The target is lipoate--protein ligase from a Thermoprotei archaeon.

Target sequence: MVERMEIVKRIPGGKTLKVEVELEKGIIKKVVFSGDFFAYPPEVFEELEESLRYTRIEEIEEKIRKYHGKIALLGLSLEDIISTLKELLELS

Starting minibinder sequence: NPPVEVFVNMTLRGDTITVRYIDLDGNEVDAFVMERPSPSMSDLDFLQLGYDEIHARADEKNLEILSIKLTDKPQ

Predicted structure:
């Protein structure tokens, strides 16, 4: 059974991040990040989202961190994306 | 007054940024055009200016931005 989850988080400094995840048996089937932030180049940000498909939830942080320095983010940081996704997945 | 919820589309074509604010019904409720202030300004620095103006106008007009997307990239 695929579980669909989402969280909306107000980032310090006034921006909003929405994370939507489809999860099955601890495996990410899909993730979408949205909000009033800006990511450039957009094709590399889409690549980040795609890279998380079929990823074990314990491995998401490592995969996301590989994009450090490859995406310009305005309004939030890669760490904000990581922490929000971990909160949604209850990865304590 | 509750803010009007909008999606923001930004395009960069040459030295021109065009921004459109679209409400949930698909109506354009605001828009603006910005020219690159200097030919030496990078695309990213120019996009930063567009991003800052997007938020400044949203605050002024009581708009709540649900997303900002770069579309029709000429780069």

Every structure and every effect on binding described here comes from a computational prediction, not from a measurement.

The binder with p.Leu70Phe is predicted to roughly match the starting design, which serves as the reference until a mutant improves on it. Leu70, on binder strand 5, lies against target Phe38, Tyr40 and Pro42. Phenylalanine meets the same residues, and binder Tyr51 adds a contact with target Gly75. This nonpolar patch seems to accept a larger side chain without rewarding it, and leucine stays.

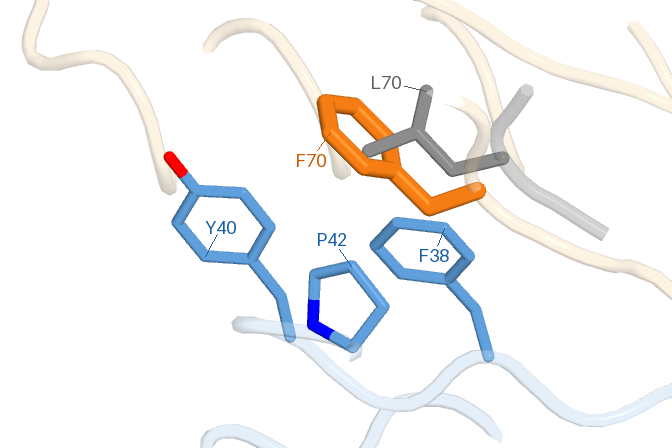
The p.Leu70Phe site, with the old side chain in gray, the new one in orange, and target Phe38, Tyr40 and Pro42 in blue. Each close-up shows one of several predicted models, with close polar atoms joined by dashes; only those that persist from model to model count as bonds in the text.

The p.Gln48Arg mutant's predicted affinity for the target increases, making it the new reference. Position 48, on binder helix 1, touches target Leu74 before and after the mutation. Arginine's longer aliphatic stem may cover that leucine better, but the unchanged contact does not itself explain the gain.

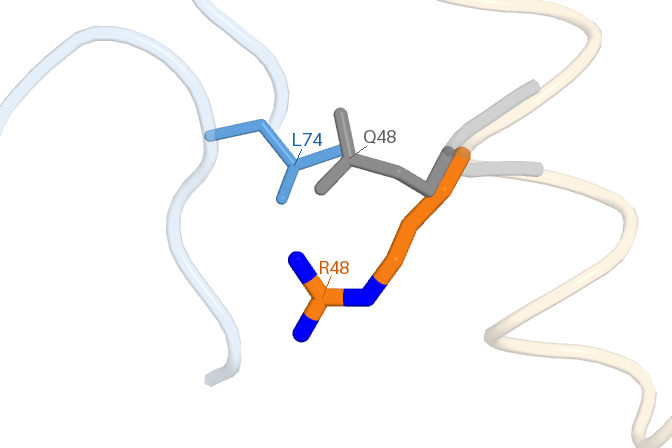
The p.Gln48Arg site beside target Leu74.

In this model, p.Tyr51His appears to leave the binder far worse at binding the target. In the reference, Tyr51 extends from helix 1 to target Lys15, Phe37, Phe38 and Leu74, and hydrogen-bonds to the target backbone at Asp36 and Leu74. With histidine, the binder cannot be placed reliably. The smaller, more polar ring probably falls short of both the packing and the backbone partners, and tyrosine is kept.

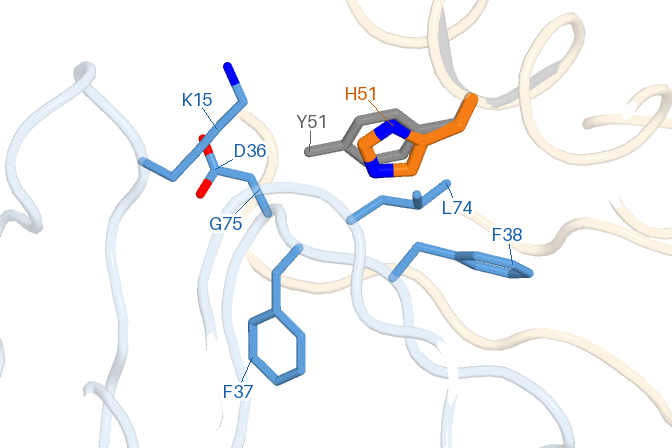
The p.Tyr51His mutant laid onto the earlier pose, with target Lys15, Asp36, Phe37, Phe38 and Leu74.

For p.Tyr51Leu, the direction of predicted binding is steeply downward. Again no dependable complex emerges. Leucine is nonpolar but has neither a ring nor a hydroxyl, which suggests that hydrophobicity alone cannot replace tyrosine here. The reference is unchanged.

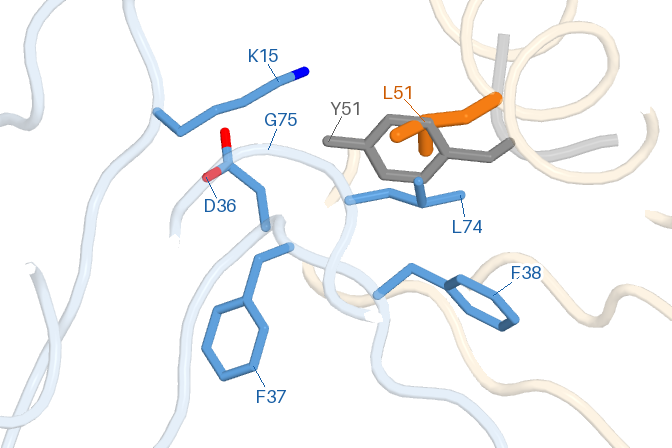
The p.Tyr51Leu site among target Lys15, Asp36, Phe37, Phe38 and Leu74.

Binding computed for p.Lys73Glu is essentially unaltered. Neither side chain makes a lasting contact with the target from this position on strand 5, so the charge reversal probably has little to act on. It is not carried forward.

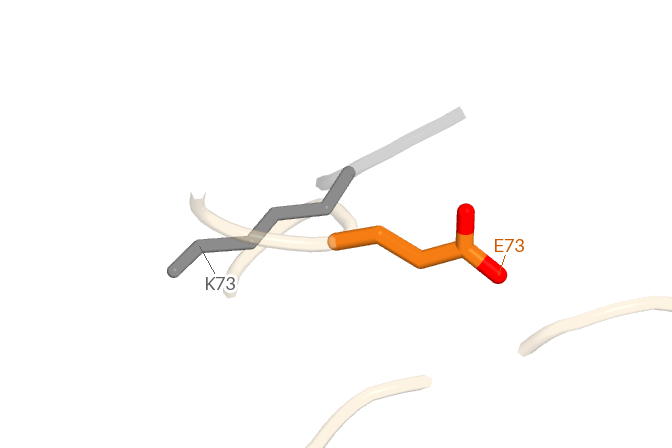
The p.Lys73Glu site, with no target residue near enough to draw.

When the binder is altered by p.Ile65Phe, its predicted grip on the target loosens. Position 65, on strand 4, still rests against target Asp36. However, binder His55 loses its packing on Asp36 and its hydrogen bond to that residue's backbone, while binder Tyr51 loses its bond to the backbone of target Leu74. The bulky ring may disturb the neighboring fit, and isoleucine remains.

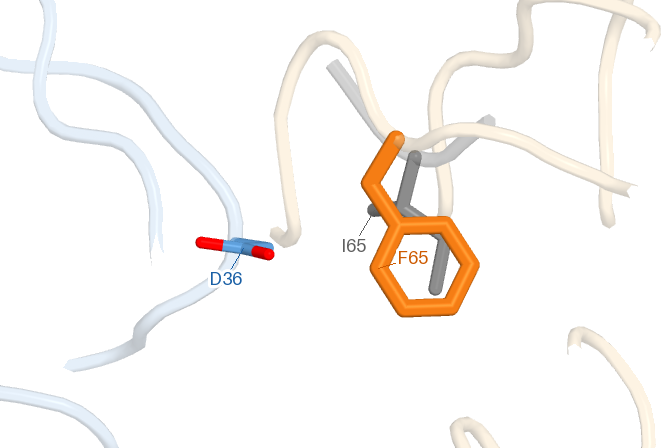
The p.Ile65Phe site beside target Asp36.

The binder with p.Met10Leu + p.Arg48Tyr + p.His55Tyr + p.Leu70Ile is predicted to underperform the reference by a wide margin. In the reference, Met10 on strand 1 and Leu70 both touch target Phe38, Arg48 meets target Leu74, and His55 on helix 1 meets target Lys15 and Asp36. The mutant has no trustworthy bound arrangement. Because much of the interface changes at once, no single mutation can be blamed, and none is retained.

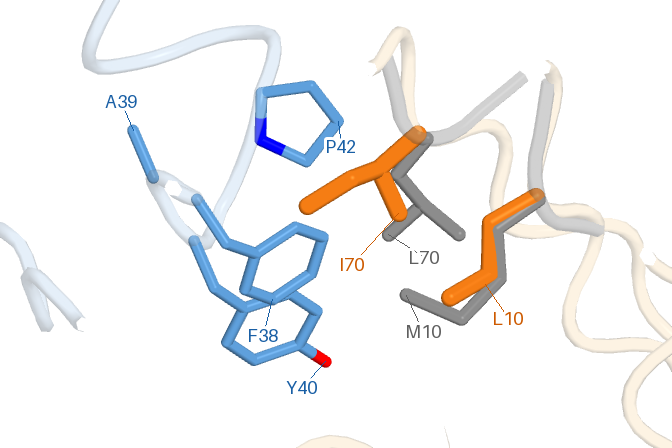
The p.Leu70Ile and p.Met10Leu sites laid onto the earlier pose, with target Phe38, Ala39, Tyr40 and Pro42.

The p.Ile65Val mutant's modelled affinity decreases. Valine still touches target Asp36, but the adjacent binder residue, Leu66, loses a backbone hydrogen bond with target Gly35. Since both a larger and a smaller side chain do worse, isoleucine may have the size that best positions the surrounding backbone. It stays in the reference.

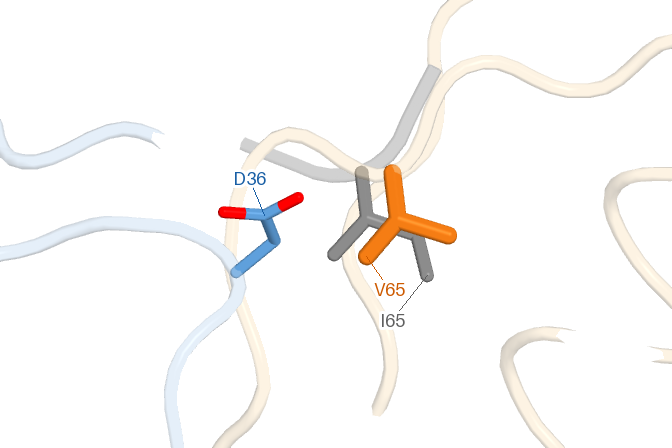
The p.Ile65Val site beside target Asp36.

In this model, p.Asp72Leu appears to make the binder far better at binding the target. Asp72, on strand 5, has no persistent partner, whereas leucine settles against target Tyr40 and Pro42. A hydrocarbon side chain can cover these rings without the cost of burying a charge, which is the likely source of the gain. Elsewhere, binder Ile68 gains target Phe37 and Phe38, and binder Tyr51 exchanges target Phe37 for Gly75. Hydrogen bonds from binder Tyr51 to target Leu74 and from binder His55 to target Asp36 are lost, so these bonds appear dispensable here. The reference now carries p.Gln48Arg + p.Asp72Leu.

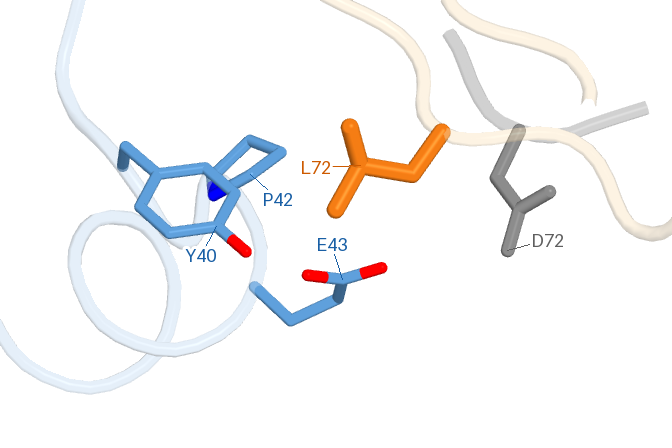
The p.Asp72Leu site with target Tyr40, Pro42 and Glu43.

With p.Ile65Val + p.Ser67Gln + p.Ile68Trp + p.Leu70Phe, predicted binding moves sharply downward. Val65 and Phe70 keep their predecessors' partners. On strand 5, Gln67 rests on target Ser34, which serine only grazes, and Trp68 preserves isoleucine's contacts while adding a hydrogen bond to target Asp36. Binder His55 also gains packing and a bond there, but binder Tyr51 loses its bond to the Asp36 backbone. Crowding is one possible cause, and valine is already unfavorable alone, although the contacts do not account for so large a drop. The set is discarded.

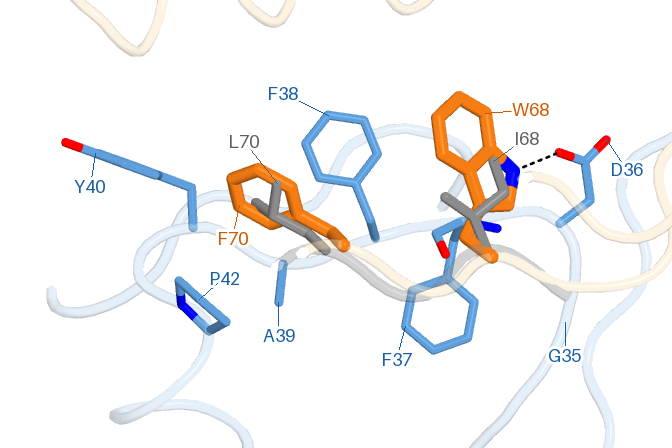
The p.Ile68Trp and p.Leu70Phe sites along target Gly35 to Tyr40, with Pro42.

Binding computed for p.Leu44Thr + p.Leu47Met + p.Ile65Lys + p.Leu70Thr is much weaker. In the reference, helix 1 places Leu44 on target Tyr40 and Ala72, and Leu47 on target Phe38 and Tyr40. The mutant docks differently: Thr44 and Lys65 lack stable partners, Met47 only brushes target Glu6, and Thr70 lies against Glu6 and pairs with its backbone. Replacing so many aliphatic side chains with more polar ones plausibly removes the preference for the original site. The reference stands.

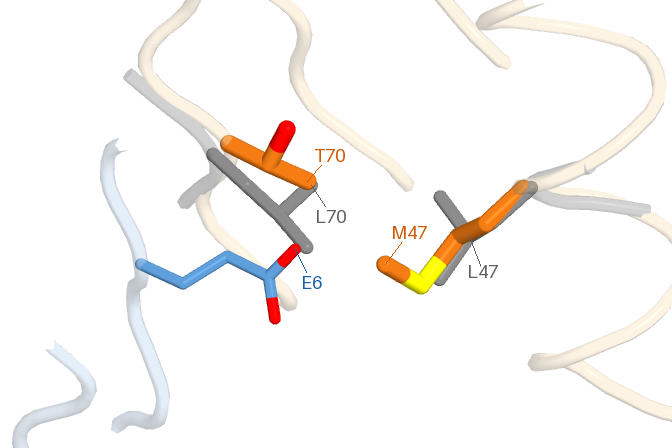
The p.Leu70Thr and p.Leu47Met sites near target Glu6, with the old binder laid onto the new pose.

Altering the binder by p.Thr16Val + p.His55Asn + p.Ser67Asp + p.Leu72Asp loosens its modelled grip. Position 16, on strand 2, has no regular target contact in either form, and Asn55 only skims target Lys15. Asp67 touches target Ser34 and bonds to the backbone of target Gly35, with which binder Leu66 also pairs. However, position 72 gives up target Tyr40 and Pro42, and binder Ile68 leaves target Phe37 and Phe38. Undoing the favorable p.Asp72Leu mutation is a likely contributor, though it is not isolated here. This mutant is set aside.

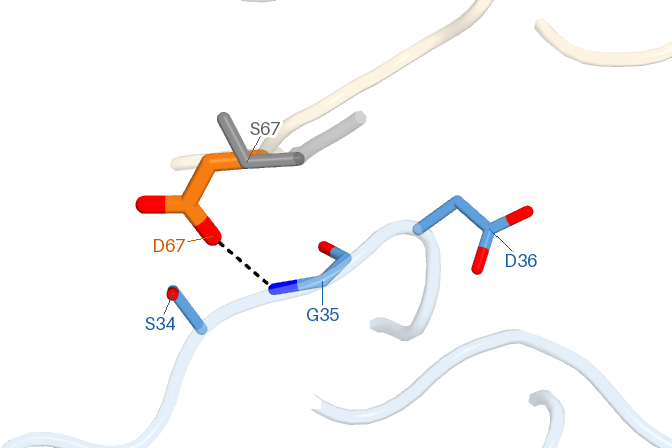
The p.Ser67Asp site with target Ser34, Gly35 and Asp36.

The binder with p.Leu70Val is predicted to fall far short of the reference. Valine retains target Phe38 but no longer reaches Tyr40 or Pro42, and binder Ile68 loses target Phe37 and Phe38. New contacts from helix 1, including Leu44 on target Phe38, evidently do not compensate. The side chain seems too short to span the patch, and it is not adopted.

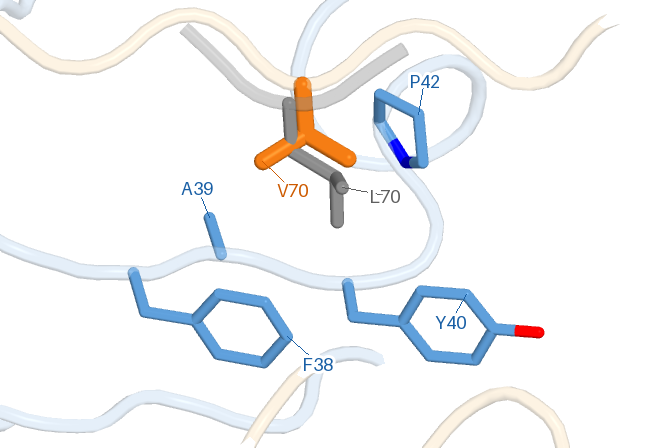
The p.Leu70Val site with target Phe38, Ala39, Tyr40 and Pro42.

The p.Leu70Ala mutant's predicted affinity decreases greatly. Alanine likewise touches only target Phe38, and binder Ile68 suffers the same losses. Alanine lacks valine's branching, so insufficient reach is the simpler shared explanation, and it fits the earlier tolerance of phenylalanine. Leu70 is kept.

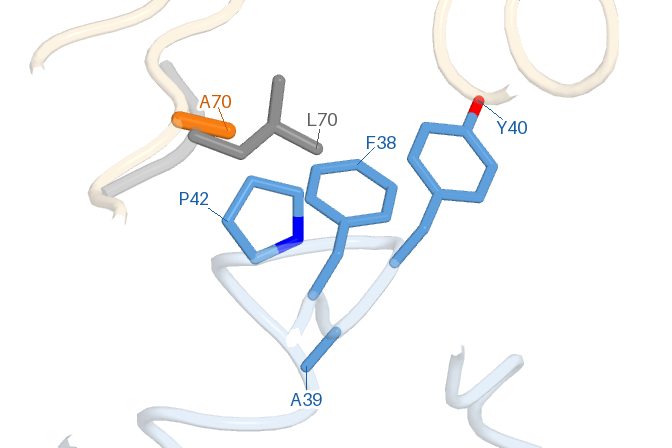
The p.Leu70Ala site with target Phe38, Ala39, Tyr40 and Pro42.

In this model, p.Leu44Arg + p.Tyr51Phe + p.Lys61Leu + p.Ile65Arg appears to leave the binder much worse at binding, with no reliable placement on the target. Arginines bring charge to the packing positions 44 and 65, and phenylalanine lacks the hydroxyl with which Tyr51 can bond to the backbone of target Asp36. Lys61, on helix 1, has no sustained contact to lose. These effects cannot be separated, and the reference is retained.

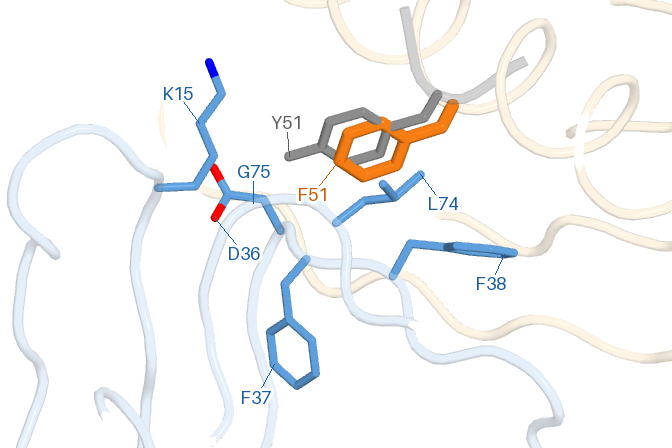
The p.Tyr51Phe site among target Lys15, Asp36, Phe38, Leu74 and Gly75.

For p.Leu72Ile, predicted binding shows no clear move in either direction. Isoleucine covers target Tyr40 and Pro42 just as leucine does, suggesting that nonpolar bulk matters more here than the position of the branch. Leucine stays.

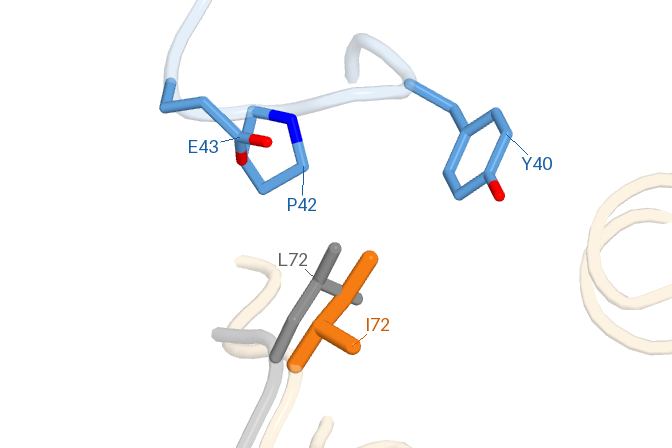
The p.Leu72Ile site with target Tyr40, Pro42 and Glu43.

Binding computed for p.Arg48Ile + p.Tyr51Pro + p.His55Asp + p.Ile68Arg is far weaker, and the complex has no well-defined geometry. Proline removes the Tyr51 ring and may distort helix 1. Arginine puts a charge where Ile68 lies against target Asp36, Phe37 and Phe38, while the other mutations alter partners of target Leu74 and Lys15. Losing tyrosine could suffice, judging by the single mutants, but each share is unknown. None of these mutations is kept.

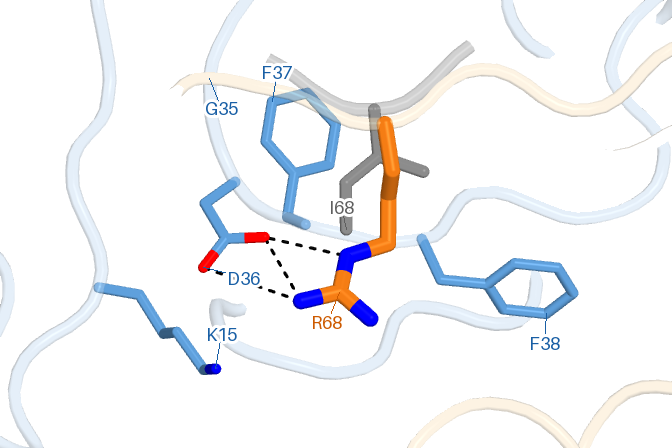
The p.Ile68Arg site with target Lys15, Gly35, Asp36, Phe37 and Phe38.

When the binder is altered by p.Met10Ile + p.Thr16Val + p.His55Asn + p.Ser67Asn, its predicted grip tightens, and this mutant becomes the reference. Ile10 keeps methionine's contact with target Phe38, and Val16 remains without a steady partner. Asn55 hydrogen-bonds to target Lys15, where histidine only packed. Asn67 rests on target Ser34 and bonds to the backbone of target Gly35. Binder Leu66 also pairs with Gly35, and binder Tyr51 regains target Phe37. The added polar bonds may underlie the gain, but no mutation can be credited alone. The earlier mutant containing Val16 and Asn55 makes similar bonds to Gly35 yet does worse, perhaps because it lacks Leu72.

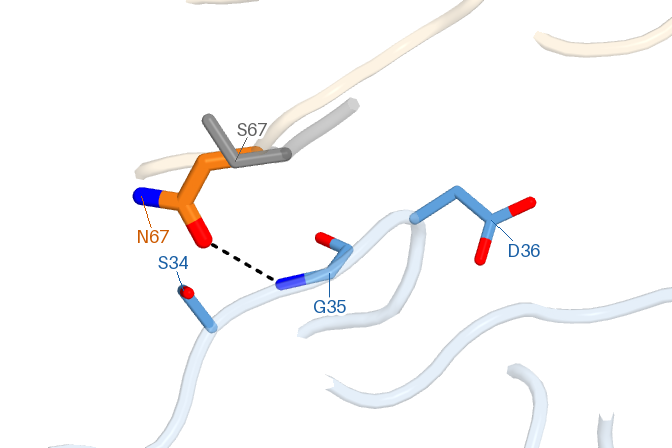
The p.Ser67Asn site with target Ser34, Gly35 and Asp36.

The binder with p.Arg48Glu is predicted to be about level with the reference. Glutamate touches target Leu74 as arginine does. Tolerance of this reversal argues against positive charge as the reason for the earlier gain at position 48. Arginine remains.

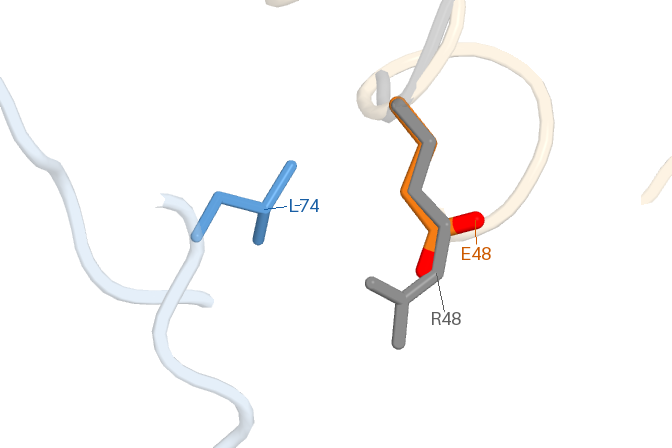
The p.Arg48Glu site beside target Leu74.

The best design overall carries p.Met10Ile + p.Thr16Val + p.Gln48Arg + p.His55Asn + p.Ser67Asn + p.Asp72Leu. It is predicted to bind far better than the starting design, and its interface is modelled with confidence.

Final sequence: NPPVEVFVNITLRGDVITVRYIDLDGNEVDAFVMERPSPSMSDLDFLRLGYDEINARADEKNLEILNIKLTLKPQ

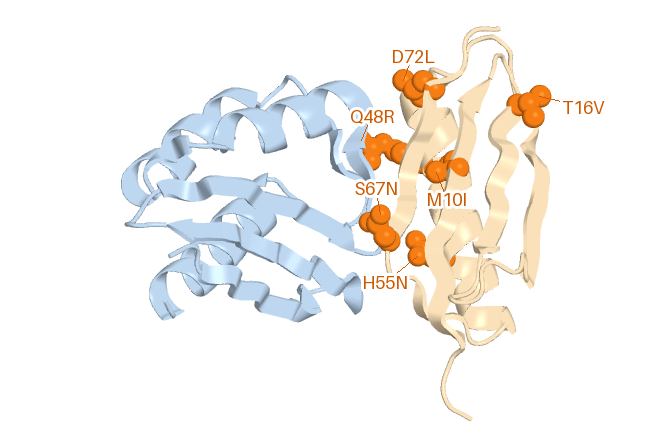
The whole final complex, with the target in pale blue, the binder in pale orange, and side chains that differ from the start as orange spheres.

Against this target, the predictions favor broad nonpolar coverage of Phe38, Tyr40 and Pro42, supplied by binder Ile10, Leu44, Leu47, Ile68, Leu70 and Leu72. Binder position 70 needs the reach of leucine or phenylalanine, and position 72 does well with leucine or isoleucine. Position 51 favors tyrosine, which combines ring packing with a hydrogen bond to the target backbone, and position 65 favors isoleucine. Around this core, the best design pairs the backbone of binder residues 66 and 68 with target Gly35, and uses Asn55 and Asn67 to bond to target Lys15 and Gly35, although these asparagines are supported only as part of a combination. Binder position 48 accepts either arginine or glutamate.

The predictions disfavor histidine or leucine at binder position 51, short side chains at 70, aspartate at 72, and valine or phenylalanine at 65. Combinations that put polar or charged residues into the nonpolar contact surface also fare poorly.